Substitutions in a minibinder directed at a STAS/SEC14 domain

The target is a STAS/SEC14 domain-containing protein from Hymenobacter.

Target sequence: MYHALPARDFLDLTYRDDVCFIINRILRPLAPTEAQEAYALMLDAANQHGCQHWLIDLRRHNTYEPEMLTTFFPQAGDQPGKLTYLAYLVSPMLLADIEGQEDTPLPSHYDNLPFRVQLFVDELAAQEWLTSNH

Starting binder sequence: MSEEEREDRKLLVKMAGGLIAYALWFRRRRMSEEELRREAESALEFLRNFFNLTEEEVEEIRRMVEEDLEEILEVKRARQ

Structure prediction before any mutation:
């Protein structure tokens, strides 16, 4: 079952209770303050539903902003060991841009992060990855 | 402090260090070493207040961040 959440003209935010996904579809390129609001709304929804599996559709936003996560995860709570899985859905062109930046966290950092990030061009693959991490 | 609380605080310290290192990694391209060190201390002060960290916890995070920052600076220098 899908649960529509508060709407914005730039954001389609839904919760799928059958698989426990927060689905965030960004509908156009965002200004920095709009991006901050989108992540805040997504975090509020995830906390409201106790959901640690996020699908983030960037195909229309055209920007990948991994630094944004550090702003919001202290606010996600104080439950050590809790992991959030973020599947980013990107166009092939955006993926090529991201890979050209070579912005992979250092291996020594991975075990301590409160989140895991994976990029996908195929939505079914993204959903399968989120499901496998339940 | 109970054993459960001690383990929770250890995970919190690791998470705090990880978040700081993650931010410094992405900022390495546009910030000098001095700027990165200031960012690290600013982030640590924020997390200290947010999680009500003890002095011991702050010092442990600072040690972790310094170790990670030296690794980040080594990568930064290798690309110049």
């Amino acid at each position: 079952m899908y649960h529509a959440l508060p709407a914005r003209d730039f954001l389609d935010l839904t919760y799928r209770d059958d698989v426990c996904f927060i689905i965030n579809r960004i509908l156009r390129p965002l200004a920095p303050t709009e991006a901050q609001e989108a992540y805040a709304l997504m975090l509020d929804a995830a906390n409201q539903h106790g959901c640690q599996h996020w699908l983030i559709d960037l195909r229309r936003h055209n920007t990948y902003e991994p630094e944004m996560l550090t702003t919001f995860f202290p606010q996600a709570g104080d439950q050590p060991g809790k992991l959030t899985y973020l599947a980013y859905l990107v166009s092939p062109m955006l993926l090529a841009d991201i890979e050209g930046q070579e912005d992979t966290p250092l291996p020594s950092h991975y075990d301590n992060l409160p989140f895991r990030v994976q990029l996908f061009v195929d939505e079914l693959a993204a959903q399968e990855w989120l499901t496998s991490n339940h | 402090m109970s054993e459960e609380e001690r383990e929770d605080r250890k995970l919190l310290v690791k998470m705090a260090g990880g978040l700081i290192a993650y931010a410094l990694w992405f900022r390495r391209r546009r910030m000098s070493e001095e700027e990165l060190r200031r960012e690290a201390e600013s982030a640590l002060e924020f997390l200290r207040n947010f999680f009500n960290l003890t002095e011991e916890e702050v010092e442990e995070i600072r040690r972790m961040v310094e170790e990670d920052l030296e690794e980040i600076l080594e990568v930064k220098r290798a690309r110049q």

All structures and outcomes described here, whether gains, losses or no change, are computed estimates and not measurements.

The first trial puts arginine in place of Phe26, in the binder's first helix, and the modelled interface deteriorates sharply. Phenylalanine lies against the target's Pro66 and Asp103, whereas the arginine variant cannot be placed on the target with confidence. A flat ring probably suits the proline surface better than a flexible, charged chain, although there are no reliable new contacts to confirm this. The starting design remains the reference, the best design so far, on which each trial is built.

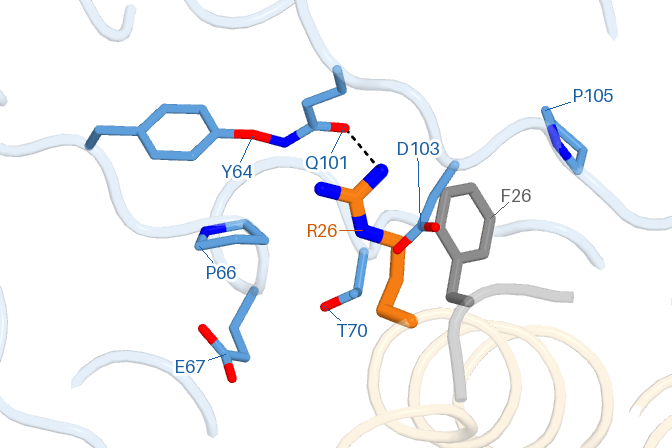
Arginine (new side chain, orange) in place of Phe26 (old side chain, gray), with target residues in blue, including Pro66, Glu67 and Asp103. Each close-up shows one of several predicted models, with close polar atoms joined by dashes; a bond that most other predictions lack is treated as absent in the text.

With lysine in place of Phe50, in the second helix, predicted affinity increases. Phenylalanine touches the target's Pro74 and Gln75, and lysine keeps only Pro74. In the first helix, Asp8, Leu12 and Met15 gain contacts with the target's Pro80, Gly77 and Ala76, respectively, while Leu19 loses Pro74. The benefit may therefore come from how that helix settles, more than from the lysine itself. Lys50 is carried forward into the reference.

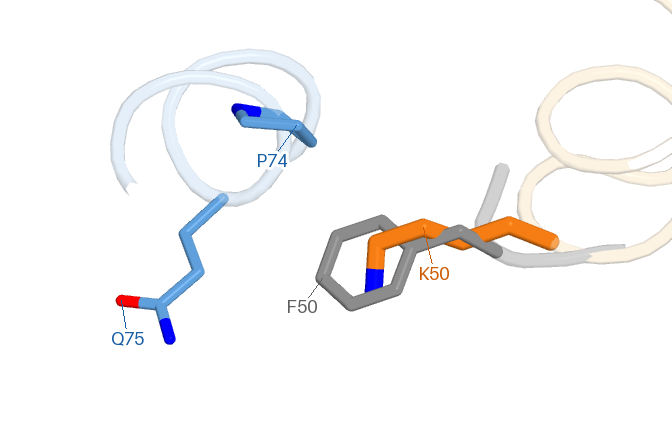
Lysine in place of Phe50, with the target's Pro74 and Gln75.

Isoleucine in place of Leu11, in the first helix, lowers predicted affinity. Leucine rests on Pro80 in a target loop, and isoleucine reaches Gly81 as well. Binder Leu19 regains Pro74, but Leu12 and Met15 lose the target's Gly77 and Ala76. Branching close to the backbone may disturb the fit of these neighbours. Leu11 stays.

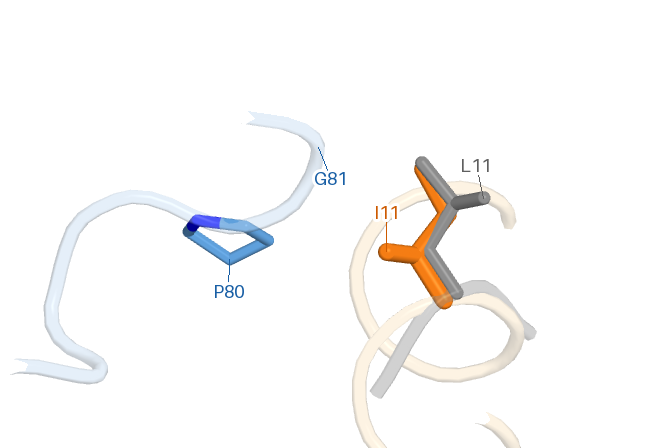
Isoleucine in place of Leu11, with the target's Pro80 and Gly81.

The next trial places glycine at Glu71, in the third helix, and the modelled interface deteriorates. Glutamate lies against the target's Leu106 and hydrogen-bonds to Ser108, while glycine makes no lasting contact. Among other changes, binder Ala21 loses His109, and Tyr22 loses Leu69 and its hydrogen bond to the Pro66 backbone. Both the missing side chain and glycine's tendency to loosen helices could contribute. The substitution is dropped.

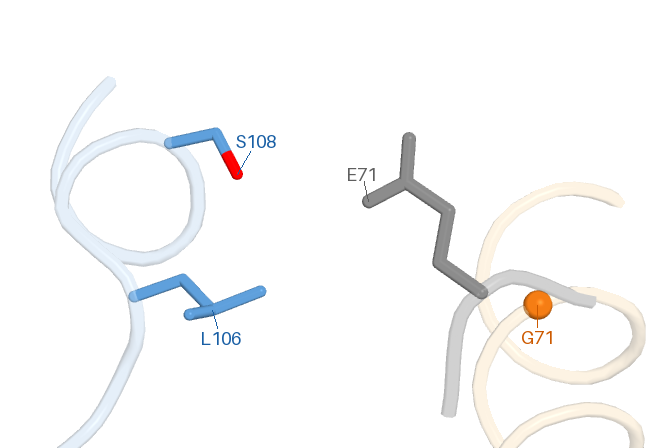
Glycine in place of Glu71, with the target's Leu106 and Ser108.

Phenylalanine in place of Leu11 gives lower predicted affinity. Like isoleucine, it adds the target's Gly81 to the Pro80 contact, and binder Leu12 again loses Gly77. New contacts elsewhere, including binder Trp25 with His109, do not compensate. Both replacements suggest that leucine's shape suits this loop and that reaching Gly81 brings no net benefit. The reference is unchanged.

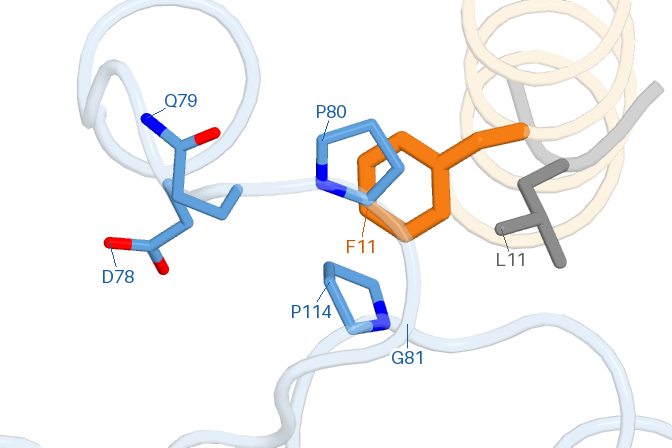
Phenylalanine in place of Leu11, with target residues including Pro80, Gly81 and Pro114.

When leucine takes the place of Arg29, in the first helix, predicted affinity decreases. Arginine forms a salt bridge with the target's Asp103, lies against Gln101 and hydrogen-bonds to its backbone. Leucine only grazes Asp103. A nonpolar side chain supplies neither the charge nor the hydrogen bond, which probably explains the loss against this acidic loop. Arg29 is retained.

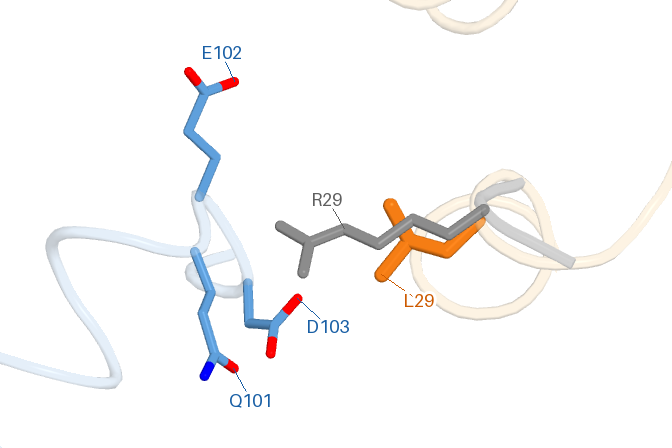
Leucine in place of Arg29, with the target's Gln101, Glu102 and Asp103.

Serine in place of Arg27, on the same helix, causes a large decrease in predicted affinity. Arginine pairs with Glu67 on a target helix, while the short, uncharged serine holds no stable contact. The neighbouring binder Phe26 also loses Glu67, and Leu12 and Met15 lose Gly77 and Ala76. The salt bridge appears to be an important anchor, and the reference keeps it.

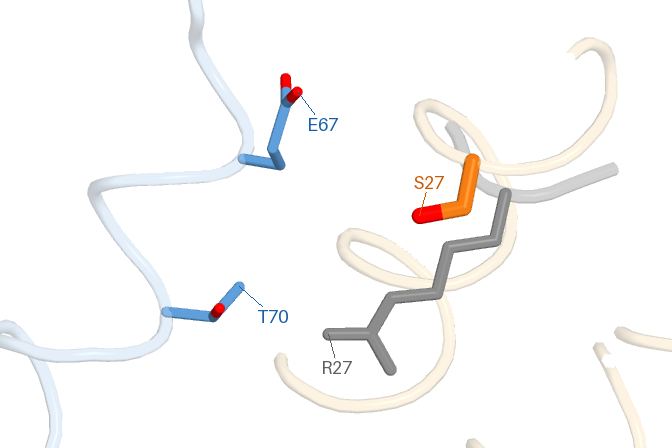
Serine in place of Arg27, with the target's Glu67 and Thr70.

The next trial puts lysine in place of both Arg27 and Arg79, the latter in the third helix. The modelled interface deteriorates. The arginines form salt bridges with the target's Glu67 and Glu102, respectively, but Lys27 scarcely reaches Glu67 and Lys79 has no persistent partner. Positive charge alone seems insufficient, perhaps because lysine lacks arginine's reach and broad hydrogen-bonding group. The loss cannot be assigned to either substitution, and neither is kept.

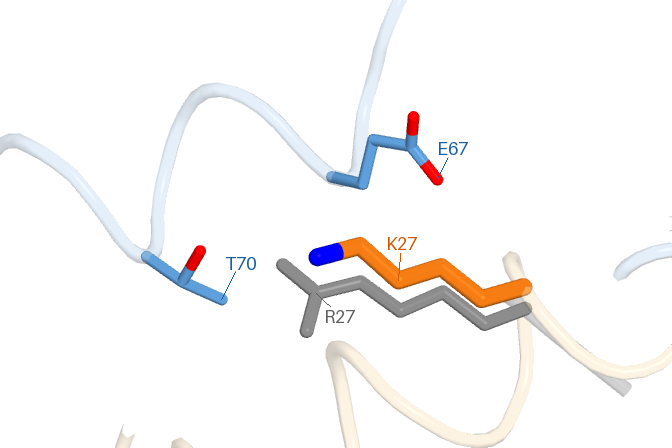
Lysine in place of Arg27, with the target's Glu67 and Thr70.

Predicted affinity is lower with threonine in place of Phe51, in the second helix. The ring covers the target's Pro74 and Gly77, whereas threonine makes no sustained contact, and the adjacent binder Lys50 also loses Pro74. Proline and glycine present a compact surface that a broad nonpolar ring can cover, and threonine is probably too small to do so. Phe51 stays.

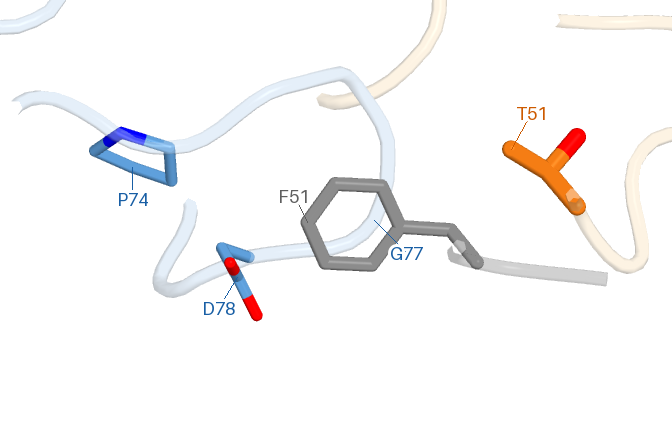
Threonine in place of Phe51, with the target's Pro74, Gly77 and Asp78.

Glycine in place of Ala23, in the first helix, decreases predicted affinity. Alanine's methyl group meets the target's Thr70, which glycine hardly touches. Binder Arg28 gains a salt bridge with Asp103, but Asp8, Leu12 and Met15 lose their contacts with the target's Pro80, Gly77 and Ala76. Reduced packing and a more flexible helix are both plausible causes. The reference does not change.

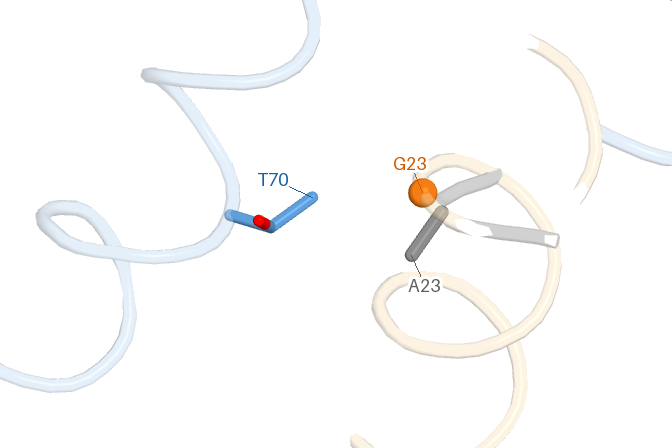
Glycine in place of Ala23, with the target's Thr70.

With tyrosine in place of Met15 and isoleucine in place of Leu19, one turn apart in the first helix, the modelled interface improves. Methionine touches the target's Ala76 and Pro114, while tyrosine spans Asn112, Leu113 and Pro114. Leucine touches Pro114 and Phe115, while isoleucine keeps Phe115 and trades Pro114 for Phe73, Pro74 and Leu113. Together they appear to fill the largely nonpolar region between a target helix and loop more fully, despite some contacts lost elsewhere. Their separate contributions are unknown, and both join the reference.

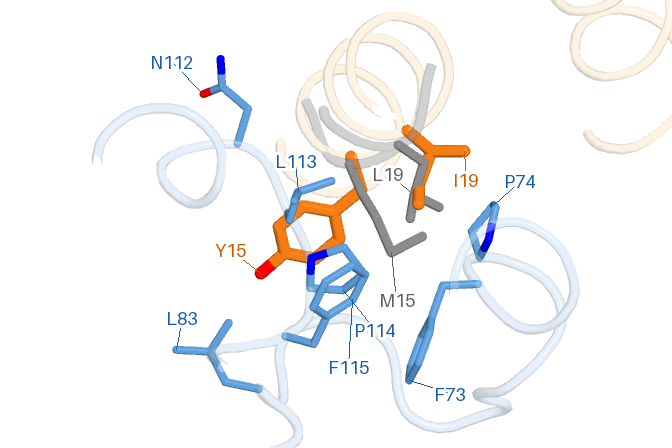
Tyrosine in place of Met15 and isoleucine in place of Leu19, with target residues including Phe73, Pro74 and Asn112 to Phe115.

Tyrosine in place of binder Arg79 leaves predicted affinity essentially unchanged. The salt bridge with the target's Glu102 gives way to a marginal contact, and binder Arg29 switches its salt bridge from Asp103 to Glu102. This rearrangement may cushion the loss, and the pairing at position 79 seems dispensable in this design. With no gain, the reference keeps arginine.

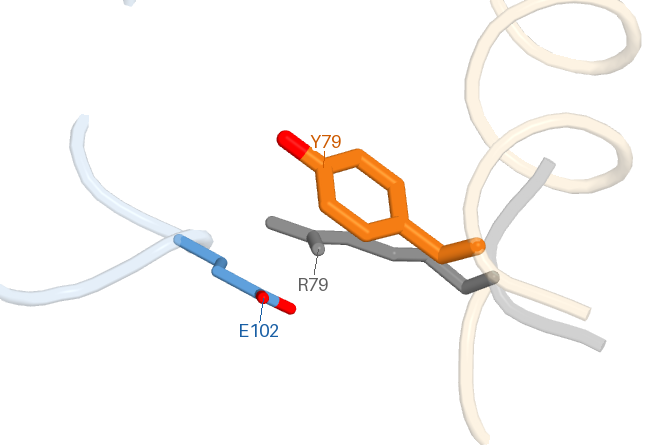
Tyrosine in place of Arg79, with the target's Glu102.

Glycine in place of Ile19, together with leucine in place of Phe26, lowers predicted affinity. Isoleucine's packing against the target's Phe73, Pro74, Leu113 and Phe115 shrinks to faint contacts with Asn112 and Leu113. Leucine keeps the ring's contacts with Pro66, Glu67 and Asp103 but misses Pro105, and binder Tyr22 loses Pro66. Both substitutions remove nonpolar bulk, so either could contribute. Neither is carried forward.

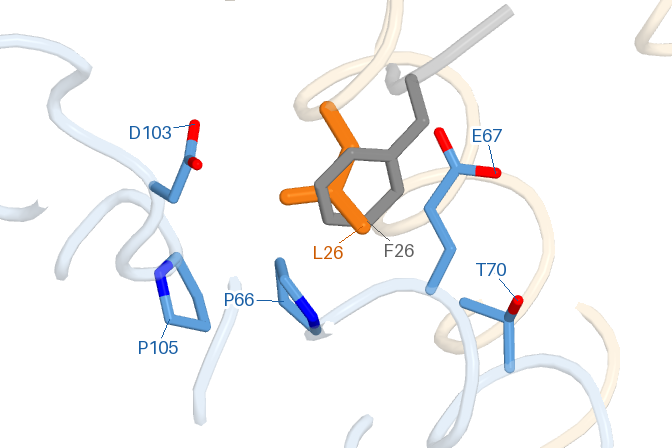
Leucine in place of Phe26, with target residues including Pro66, Glu67, Asp103 and Pro105.

The next trial combines arginine in place of Ala23 with glutamate in place of Arg29, and predicted affinity decreases. Arg23 rests against the target's Thr70, which alanine only brushes in the current reference. Glu29 loses the salt bridge with Asp103 and finds no stable partner. The binder also shifts on the target, and its Ile19 leaves Pro74 and Leu113. Repulsion between Glu29 and the acidic loop is a plausible cause, but the effect of Arg23 is not isolated. Both are dropped.

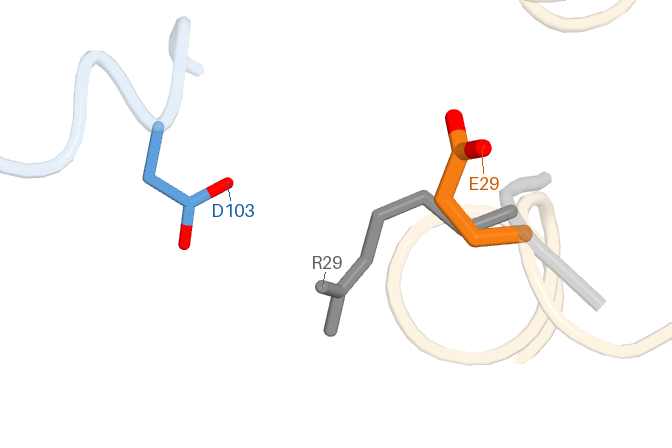
Glutamate in place of Arg29, with the target's Asp103.

The modelled interface deteriorates with tyrosine in place of Lys14, in the first helix. Lysine touches the target's Asn112, and tyrosine keeps this contact while also packing against Asp111 and hydrogen-bonding to its backbone. Binder Leu47 and Lys50 gain Pro74, but Ile19 loses Pro74 and Leu113. The added contacts at the edge may come at the cost of central packing. Lys14 is retained.

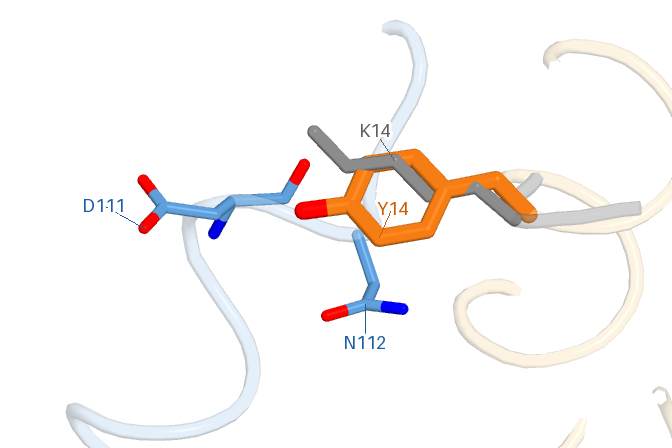
Tyrosine in place of Lys14, with the target's Asp111 and Asn112.

Restoring methionine in place of Tyr15 while putting serine in place of Arg29 makes predicted affinity much lower. Methionine keeps the target's Pro114 and gains Gly77 but gives up Asn112 and Leu113, and binder Ile19 loses Phe73. Serine cannot maintain the salt bridge with Asp103. Weakening separate parts of the interface at once may explain the size of the loss, though the share of each substitution is unknown. The reference stands.

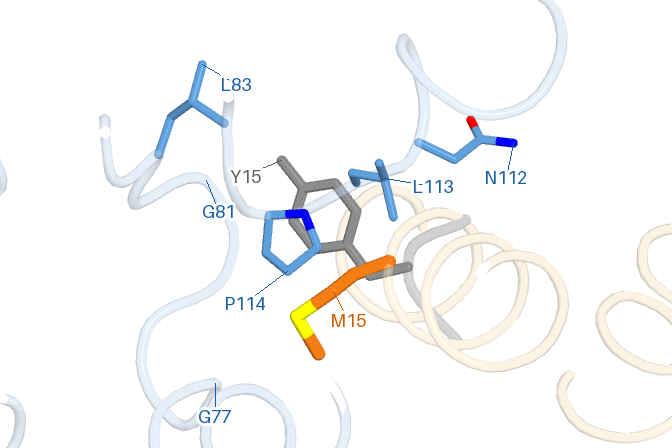
Methionine in place of Tyr15, with target residues including Gly77, Asn112, Leu113 and Pro114.

With lysine in place of Ala23, predicted affinity is higher. Lysine lies against the target's Thr70, where alanine makes only slight contact. Binder Tyr15 gains Phe73 and Pro80, and Arg29 adds a salt bridge with Glu102, while Ile19 loses Pro74 and Tyr22 loses Phe115. The long aliphatic stem probably covers Thr70 better. Arginine also reaches Thr70, but its accompanying Glu29 prevents a fair comparison. Lys23 enters the reference.

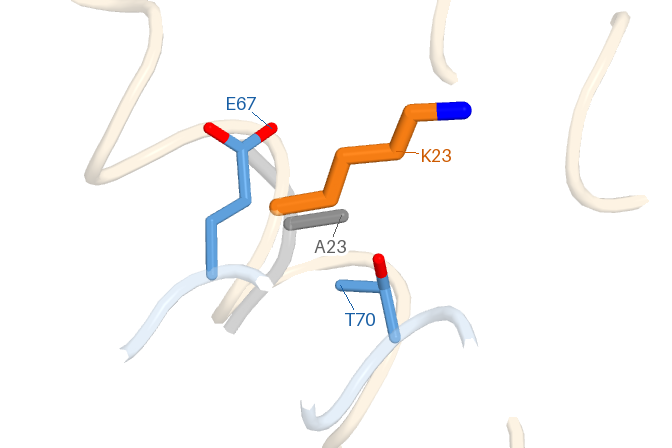
Lysine in place of Ala23, with the target's Glu67 and Thr70.

This design is the best overall. It differs from the start by Tyr15, Ile19, Lys23 and Lys50, its predicted affinity is much higher, and its interface is modelled with confidence.

Final binder sequence: MSEEEREDRKLLVKYAGGIIAYKLWFRRRRMSEEELRREAESALEFLRNKFNLTEEEVEEIRRMVEEDLEEILEVKRARQ

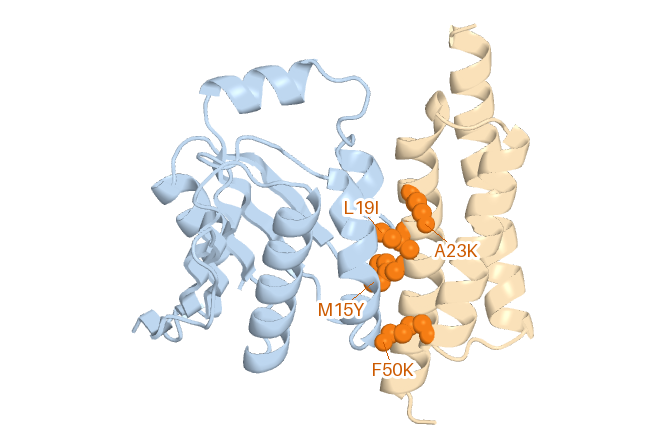
The final complex, with the target in pale blue, the binder in pale orange and the side chains that differ from the start as orange spheres.

Against this target, the predictions favor a first helix that combines nonpolar packing with positive charge. Binder Tyr15 and Ile19, favored as a pair, cover the region around the target's Phe73 and Leu113. Phe26 supplies a ring against Pro66 and Pro105, alongside Tyr22, which makes extensive contacts but is not varied. Leucine is the preferred shape at position 11, against Pro80, and lysine is favored at position 23, against Thr70. In the second helix, the target's Pro74 region is best served by a ring at position 51 and lysine at position 50.

The acidic sites favor arginine, at binder position 27 for Glu67 and at position 29 for Glu102 and Asp103, while position 79 tolerates tyrosine. The predictions argue against removing the charge at 27 or 29, placing arginine at 26, shrinking position 51, or introducing glycine at 23 or 71. They also disfavor isoleucine or phenylalanine at 11 and tyrosine at 14, where extra local contacts come with lost packing elsewhere along the helix.